Mutating a nanobody against a Pseudomonas oxidoreductase

The surface this nanobody covers combines a helix face with neighbouring strands and loops. It belongs to an SDR family NAD(P)-dependent oxidoreductase from Pseudomonas, and the target shown may be just one domain of that enzyme. Every structure and binding outcome here comes from computation, with nothing measured.

Target sequence: MTSTIAIITGAAQGIGAAIARRFVQEGCFVYVTDVNDVLGRATVTALGDRACYLHLDVRSEEDWQRVTTHVLEAHGRLDVVVNNAGITGFEQGAAQHDPEHA

Starting nanobody: QVQLVESGGGLVQAGGTLKLSCAASGSISDADAMAWYRQAPGKQRELVASITSKGFTDYADSVKGRFTISKDNAENTLYLRMNSLKPEDTAVYYCKAIRTTREDLDKYWGQGTQVTVSS

Predicted structure:
């Protein structure tokens, strides 16, 4: 019983949390990642047993290495990364901060 | 420091069943996941099965449908029930606690338990 394993950035609230909810509804196992640990843990509690919270600052190479290592150790694979924190920085019609290119 | 002790291995005929246990010396309730790995002589250690803190399970393709991972947080014990064993399952089996901090958790390999499946 192999589920799709996903990481979603900026997923503690807002659009990111909505994406996480949709992925869980589609049968994925989702890593909700954010810098706001309190909101992130609350979101994961609401999503049930197909979600897990990990702290991730998208600007930090160390955080990316820690998160991806964790996911690979736990599942042996990582299928999808949704960089929502970067997406909110690239919304249509406006240039915004992009943590991955800072 | 939490220590992990694997047990339940042994010699078994092909088609047989074994149940492995992994006893922890401290609480495992705060681990993000627990997993079983195995290593055959001359090969790299590979993930066999994992279970998250909330009970979501994942399996290597080679063991799907044959192996079942479970845990008992009250007993601080991880299990692996192995059915329909094949000679290819022969390996030393290890358990591991997976947490967000790499330094502490990366050092939690036990001695392992030998599983030998004869044809």
């Amino acid at each position: 019983m192999t589920s799709t394993i996903a990481i979603i950035t900026g997923a503690a609230q807002g659009i990111g949390a909505a994406i996480a909810r949709r992925f869980v509804q589609e049968g994925c196992f989702v890593y909700v990642t954010d810098v706001n640990d309190v909101l992130g843990r609350a979101t994961v509690t609401a999503l049930g047993d197909r979600a897990c919270y990990l702290h991730l600052d998208v600007r930090s190479e160390e955080d990316w290495q820690r998160v991806t290592t964790h996911v690979l150790e736990a599942h042996g694979r990582l299928d999808v990364v949704v960089n929502n924190a970067g997406i909110t920085g690239f919304e249509q019609g406006a240039a915004q901060h992009d943590p991955e290119h800072a | 420091q939490v220590q992990l002790v694997e047990s339940g291995g042994g010699l078994v005929q092909a088609g047989g069943t074994l149940k492995l246990s992994c006893a922890a010396s401290g609480s495992i309730s705060d681990a993000d996941a627990m997993a079983w790995y195995r290593q055959a002589p001359g090969k790299q250690r590979e993930l066999v099965a994992s279970i998250t803190s909330k009970g979501f399970t994942d399996y290597a393709d080679s063991v799907k449908g044959r192996f079942t991972i479970s845990k008992d947080n009250a007993e601080n014990t991880l299990y692996l029930r192995m059915n329909s064993l094949k000679p290819e399952d022969t390996a030393v089996y290890y358990c591991k606690a997976i947490r967000t901090t790499r330094e502490d958790l990366d050092k939690y390999w036990g001695q392992g338990t030998q599983v030998t499946v004869s044809s």

Numbering runs sequentially along each chain, without an antibody scheme. All mutations are in the binding loops (CDRs) of the nanobody, or binder, and each trial is compared with the parent, the best design so far.

1. What does p.Arg102Gly do in CDR3? The design ranks worse, and the parent stays. Binder Arg102 only grazes target Arg66, yet with glycine there is no reliable pose. So faint a contact explains little, though glycine may make the loop too flexible.

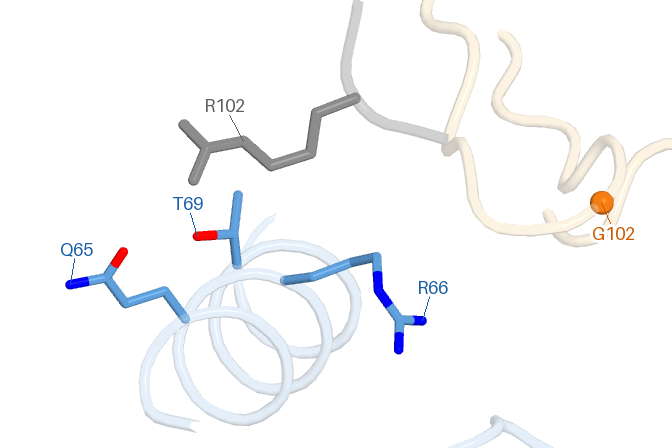
The p.Arg102Gly variant is overlaid on the parent's pose near target Gln65, Arg66 and Thr69, with the old side chain gray, the new residue orange and the target blue. Each close-up shows one of several predicted models, with close polar atoms joined by dashes; a bond that most other predictions lack is treated as absent in the text.

2. How does p.Arg99Thr, also in CDR3, fare? Predicted binding is stronger, and the variant becomes the parent. Both side chains merely brush target His70, while binder Lys96 loses its salt bridge to target Glu73. The contacts do not account for the gain.

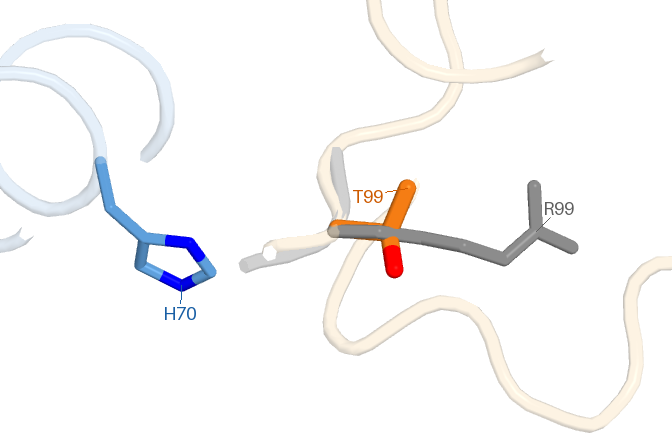
The p.Arg99Thr site is shown with target His70.

3. What follows from p.Thr52Asn and p.Asp58Pro in CDR2 with p.Thr99Asp and p.Thr100Lys in CDR3? The predicted loss is large, and none is kept. In the parent, binder Thr52 rests against target Phe29, Thr99 skims target His70, and Thr100 meets target Arg66 and His70. Binder Asp58 hydrogen-bonds to target His75 and pairs with Arg77. The variant cannot be placed confidently. Proline cannot make aspartate's polar bonds, and lysine may repel Arg66, but neither can be singled out.

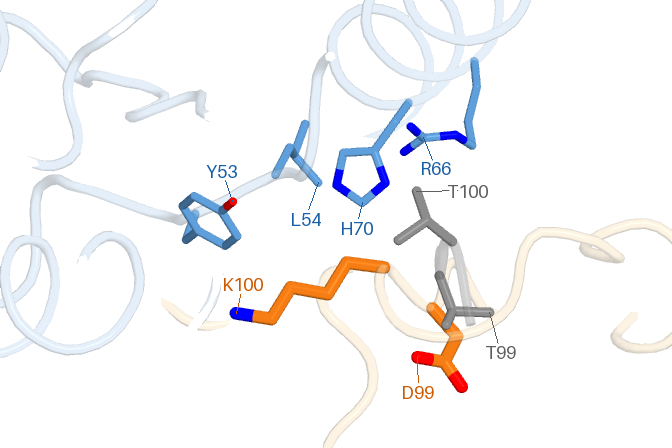
Mutations p.Thr100Lys and p.Thr99Asp appear with target Tyr53, Leu54, Arg66 and His70.

4. Where do p.Ser50Gly, p.Phe56Tyr and p.Asp58Phe in CDR2, plus p.Ile98Leu in CDR3, take the design? Computed binding goes down sharply, so the parent stands. Its Ser50 hydrogen-bonds to the backbone of target Ala74, its Phe56 lies against target Ser3, Phe29 and His75, and its Ile98 against target His70, Glu73 and Ala74. No dependable pose emerges for the variant. Losing both the serine hydroxyl and the Asp58 charge may matter, although the four effects are inseparable.

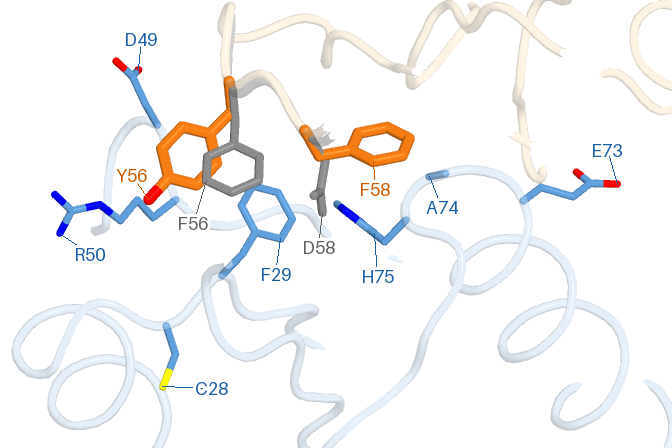
Mutations p.Phe56Tyr and p.Asp58Phe are overlaid on the parent's pose near target Phe29, Arg50 and His75.

5. What about p.Asp32Glu in CDR1 and p.Phe56Leu in CDR2, together with p.Ile98Met and p.Thr100Lys in CDR3? The modelled interface deteriorates greatly, and the set is dropped. The parent's Asp32, Ile98 and Thr100 all touch target His70, and the variant's placement is uncertain. Three longer side chains might crowd that histidine, but the Phe56 ring is removed too, so the cause remains open.

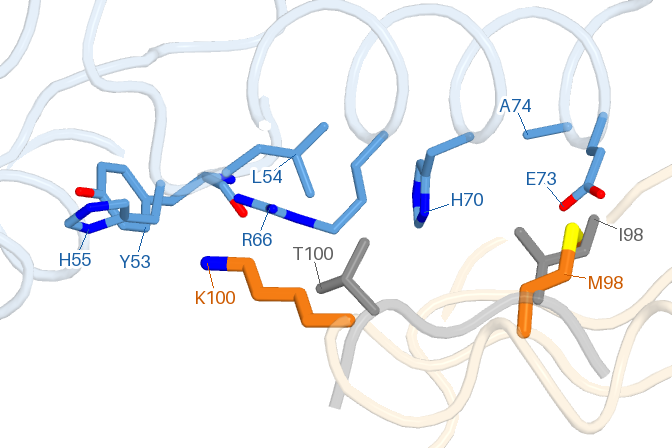
Mutations p.Ile98Met and p.Thr100Lys are overlaid on the parent's pose near target Arg66, His70, Glu73 and Ala74.

6. Does reversing a CDR3 charge with p.Glu103Arg matter? The design ranks better, and Arg103 is carried forward. Neither residue holds a steady contact with the target, although binder Ser50 now sits snugly against target Ala74. The benefit is presumably indirect, through loop shape or overall charge.

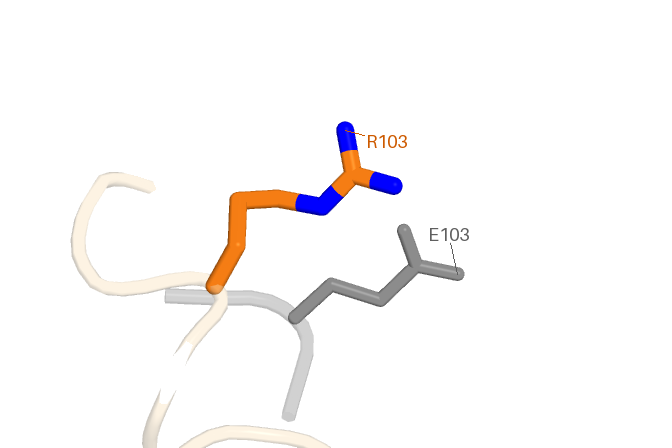
The p.Glu103Arg site has no target residue close enough to draw.

7. What is the effect of p.Lys54Ser in CDR2? Predicted binding is weaker, and lysine stays. Binder Lys54 hydrogen-bonds to the backbone of target Val44 and Gly48 and leans on Asp49. Serine still touches Asp49 and bonds to its backbone, but loses the other two partners, probably because it lacks lysine's reach.

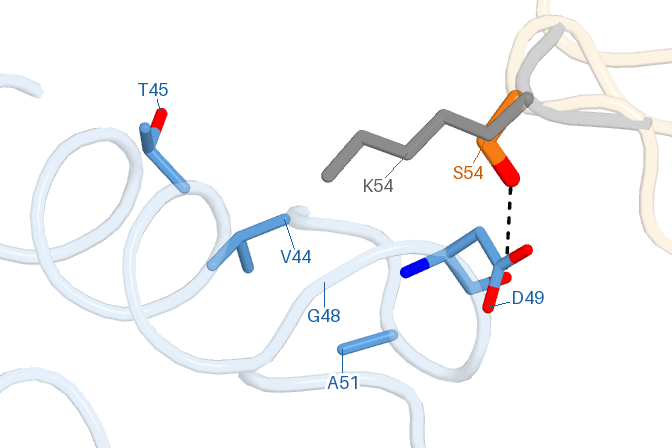
The p.Lys54Ser site is shown with target Val44, Gly48 and Asp49.

8. How does the neighbouring p.Ser53Ile compare? Computed binding is essentially unchanged, and the parent is retained. Neither side chain engages the target consistently, so the added hydrophobic bulk seems to have nothing to bury itself against.

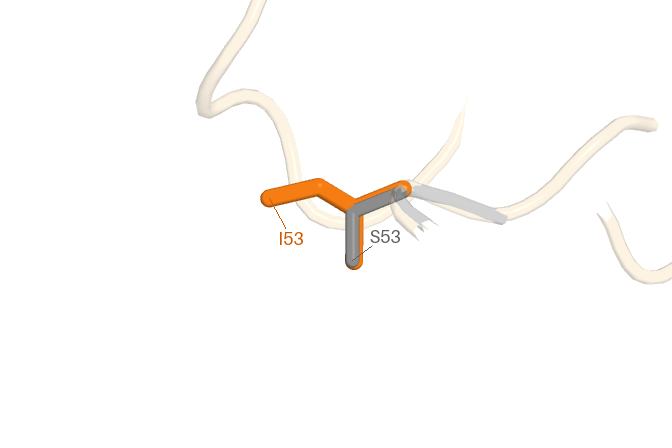
The p.Ser53Ile site is shown with no target residue in drawing range.

9. What happens with p.Lys54Asn in CDR2? The design ranks far worse and is set aside. Asparagine keeps the contact with target Asp49 and bonds to the backbone of Ala51, but gives up Val44 and Gly48. As with serine, a shorter polar group appears not to replace lysine's bonds, though the contacts do not show why this loss is larger.

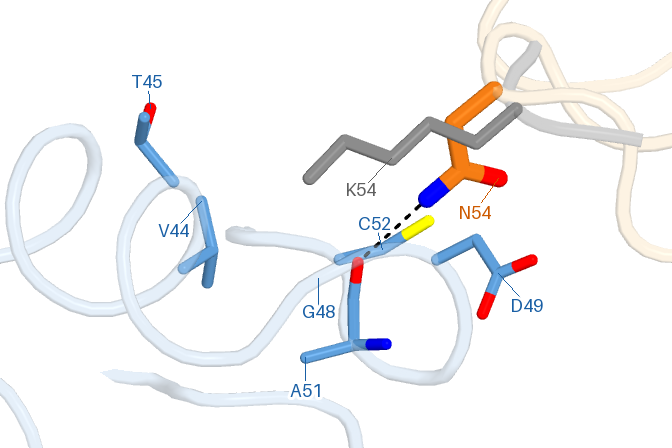
The p.Lys54Asn site appears with target Val44, Gly48, Asp49 and Ala51.

10. What comes of p.Ala31Leu in CDR1? Computed binding goes down, so alanine remains. Neither residue makes a lasting target contact, and binder Thr100 even gains one with target Leu54. The contacts leave this loss unexplained.

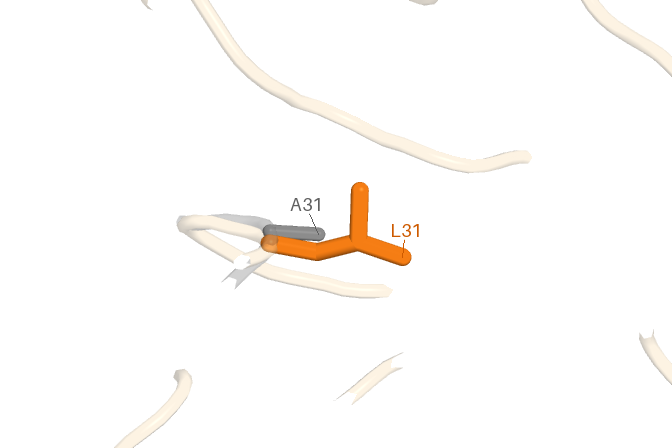
The p.Ala31Leu site has no target residue near enough to show.

11. How do p.Asp32Asn and p.Ala33Val in CDR1 combine with p.Lys54Ser in CDR2 and p.Lys107Arg in CDR3? The predicted gain is large, and all four enter the parent. Binder Arg107 lies against target Glu73 and forms a salt bridge, where lysine had no steady partner. Val33 presses on target Ala74, which alanine scarcely reached. Asn32 keeps target His70 but loses Cys52, and Ser54 again trades bonds to target Val44 and Gly48 for one to Asp49. Elsewhere, binder Lys64 bonds to the backbone of target Met1, and Thr100 gains target Leu54 and a hydrogen bond to His70. Binder Ser50 and Ile98 lose packing against target Ala74, and Ile98 against His70 too. The new charge pair and fuller packing by valine are plausible contributors, but neither is isolated. Ser54 alone was a predicted loss, so it may simply be carried by the others.

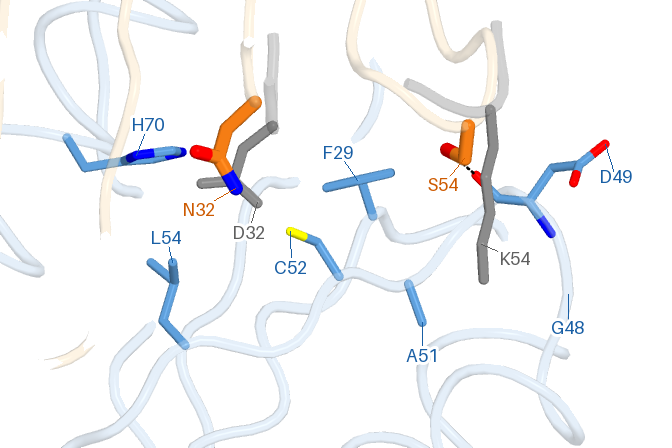
Mutations p.Lys54Ser and p.Asp32Asn are shown with target Gly48, Asp49, Cys52 and His70.

12. What does p.Phe56Ile do in CDR2? Predicted binding is much weaker, and phenylalanine stays. The binder's ring nestles among target Ser3, Phe29, Arg50 and His75, whereas isoleucine yields no trustworthy pose. A branched aliphatic group probably cannot match the ring's broad, flat surface.

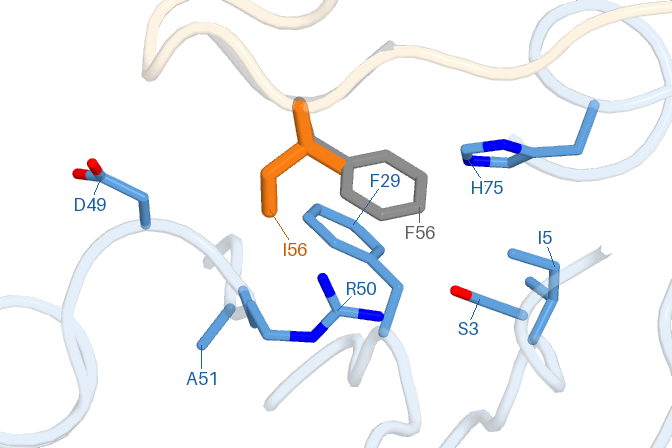
The p.Phe56Ile variant is overlaid on the parent's pose near target Ser3, Phe29, Arg50 and His75.

13. Is p.Phe56Leu any different? It too ranks far worse and is discarded. Leucine branches farther from the backbone than isoleucine, yet the pose is again unresolved. Together the two suggest that hydrophobicity is not enough beside target Phe29 and His75, and that aromatic size and shape count.

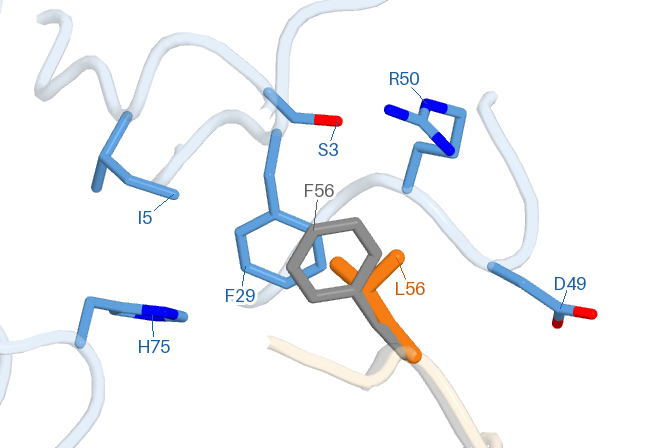
The p.Phe56Leu variant is overlaid on the parent's pose beside target Ser3, Phe29, Arg50 and His75.

14. What if p.Phe56Leu comes with p.Thr101Glu, p.Arg102Lys and p.Asp104Gly in CDR3? The modelled interface deteriorates severely, leaving the parent in place. There, binder Thr101 and Arg102 bond through their backbones to target Arg66, Arg102 also rests on target His55, and Asp104 just brushes Arg66. The variant has no convincing pose. Leu56 alone produces such a loss, so little can be learned about the CDR3 mutations.

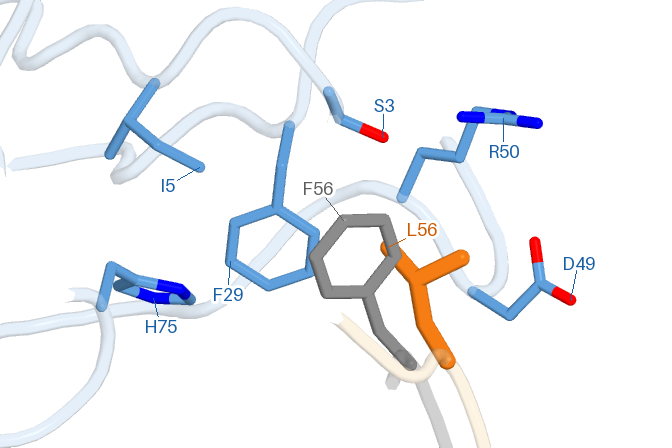
The p.Phe56Leu site is shown with target Ser3, Phe29, Arg50 and His75.

15. How does p.Arg102Gly behave in the current parent? The result is a predicted loss, and arginine is kept. Glycine only skims target His55 and Arg66, and the backbone bonds from binder positions 101 and 102 to Arg66 disappear. Binder Thr100 also leaves target Arg66, and Lys64 loses its bond to target Met1. Binder Arg103 gains a salt bridge to target Asp63 but presses against the like-charged Arg66. As in the first trial, glycine may loosen the loop.

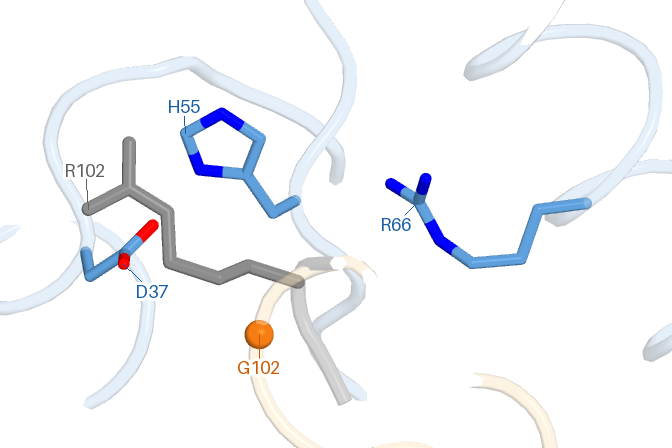
The p.Arg102Gly site appears with target Asp37, His55 and Arg66.

16. What does p.Thr101Gln change in CDR3? Computed binding goes down steeply, so threonine stays. Glutamine has no steady target contact, and the backbone bond to target Arg66 is gone. Binder Thr100 loses its contact with Arg66 and its bond to target His70, and Lys64 its bond to target Met1. Since Thr101 bonds through its backbone, its branched side chain probably serves to shape the loop.

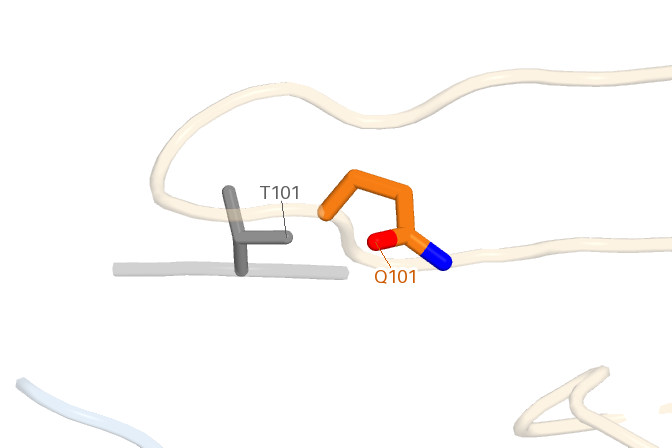
The p.Thr101Gln site is shown without target residues, none being close enough.

17. How does p.Asp58Gln fare in CDR2? Predicted binding is far weaker, and aspartate is retained. Glutamine still hydrogen-bonds to target His75 and adds packing there, but cannot form the salt bridge with target Arg77. This points to the negative charge as the important feature.

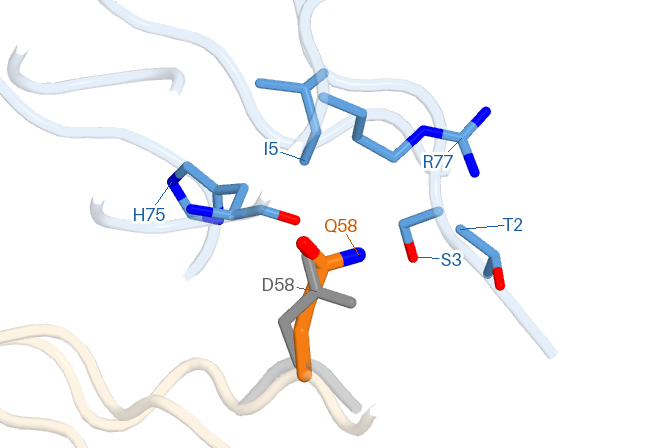
The p.Asp58Gln site is shown with target His75 and Arg77.

The best design overall comes from trial 11 and carries p.Asp32Asn, p.Ala33Val, p.Lys54Ser, p.Arg99Thr, p.Glu103Arg and p.Lys107Arg. It ranks far better than the start, with a confidently predicted interface.

Final nanobody: QVQLVESGGGLVQAGGTLKLSCAASGSISDANVMAWYRQAPGKQRELVASITSSGFTDYADSVKGRFTISKDNAENTLYLRMNSLKPEDTAVYYCKAITTTRRDLDRYWGQGTQVTVSS

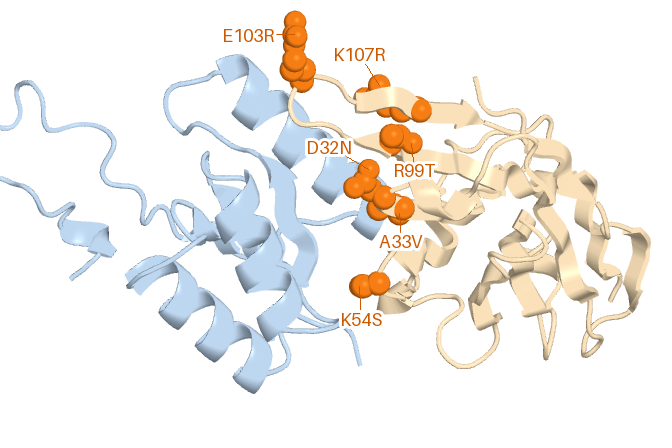
The final complex has the target in pale blue, the binder in pale orange and side chains that differ from the start as orange spheres.

For this target, the predictions favor a phenylalanine ring at binder position 56, against target Phe29 and His75, and an acid at 58, facing target Arg77. In CDR3 they favor Thr101 and Arg102, which present their backbones to target Arg66, along with Thr99 and Arg103, whose benefits seem indirect. The best model also pairs binder Lys96 and Arg107 with target Glu73, sets Val33 against target Ala74, and places Asn32 and Thr100 at target His70, although none of these is tested alone. Binder Tyr37 and Ser50 add hydrogen bonds to the target backbone. At binder position 54, lysine is favored in single comparisons, even though the best design has serine. The predictions argue against aliphatic replacements at 56, losing the charge at 58, glutamine at 101 and glycine at 102, and they give no reward for hydrophobic bulk at 31 or 53, where it finds no steady partner.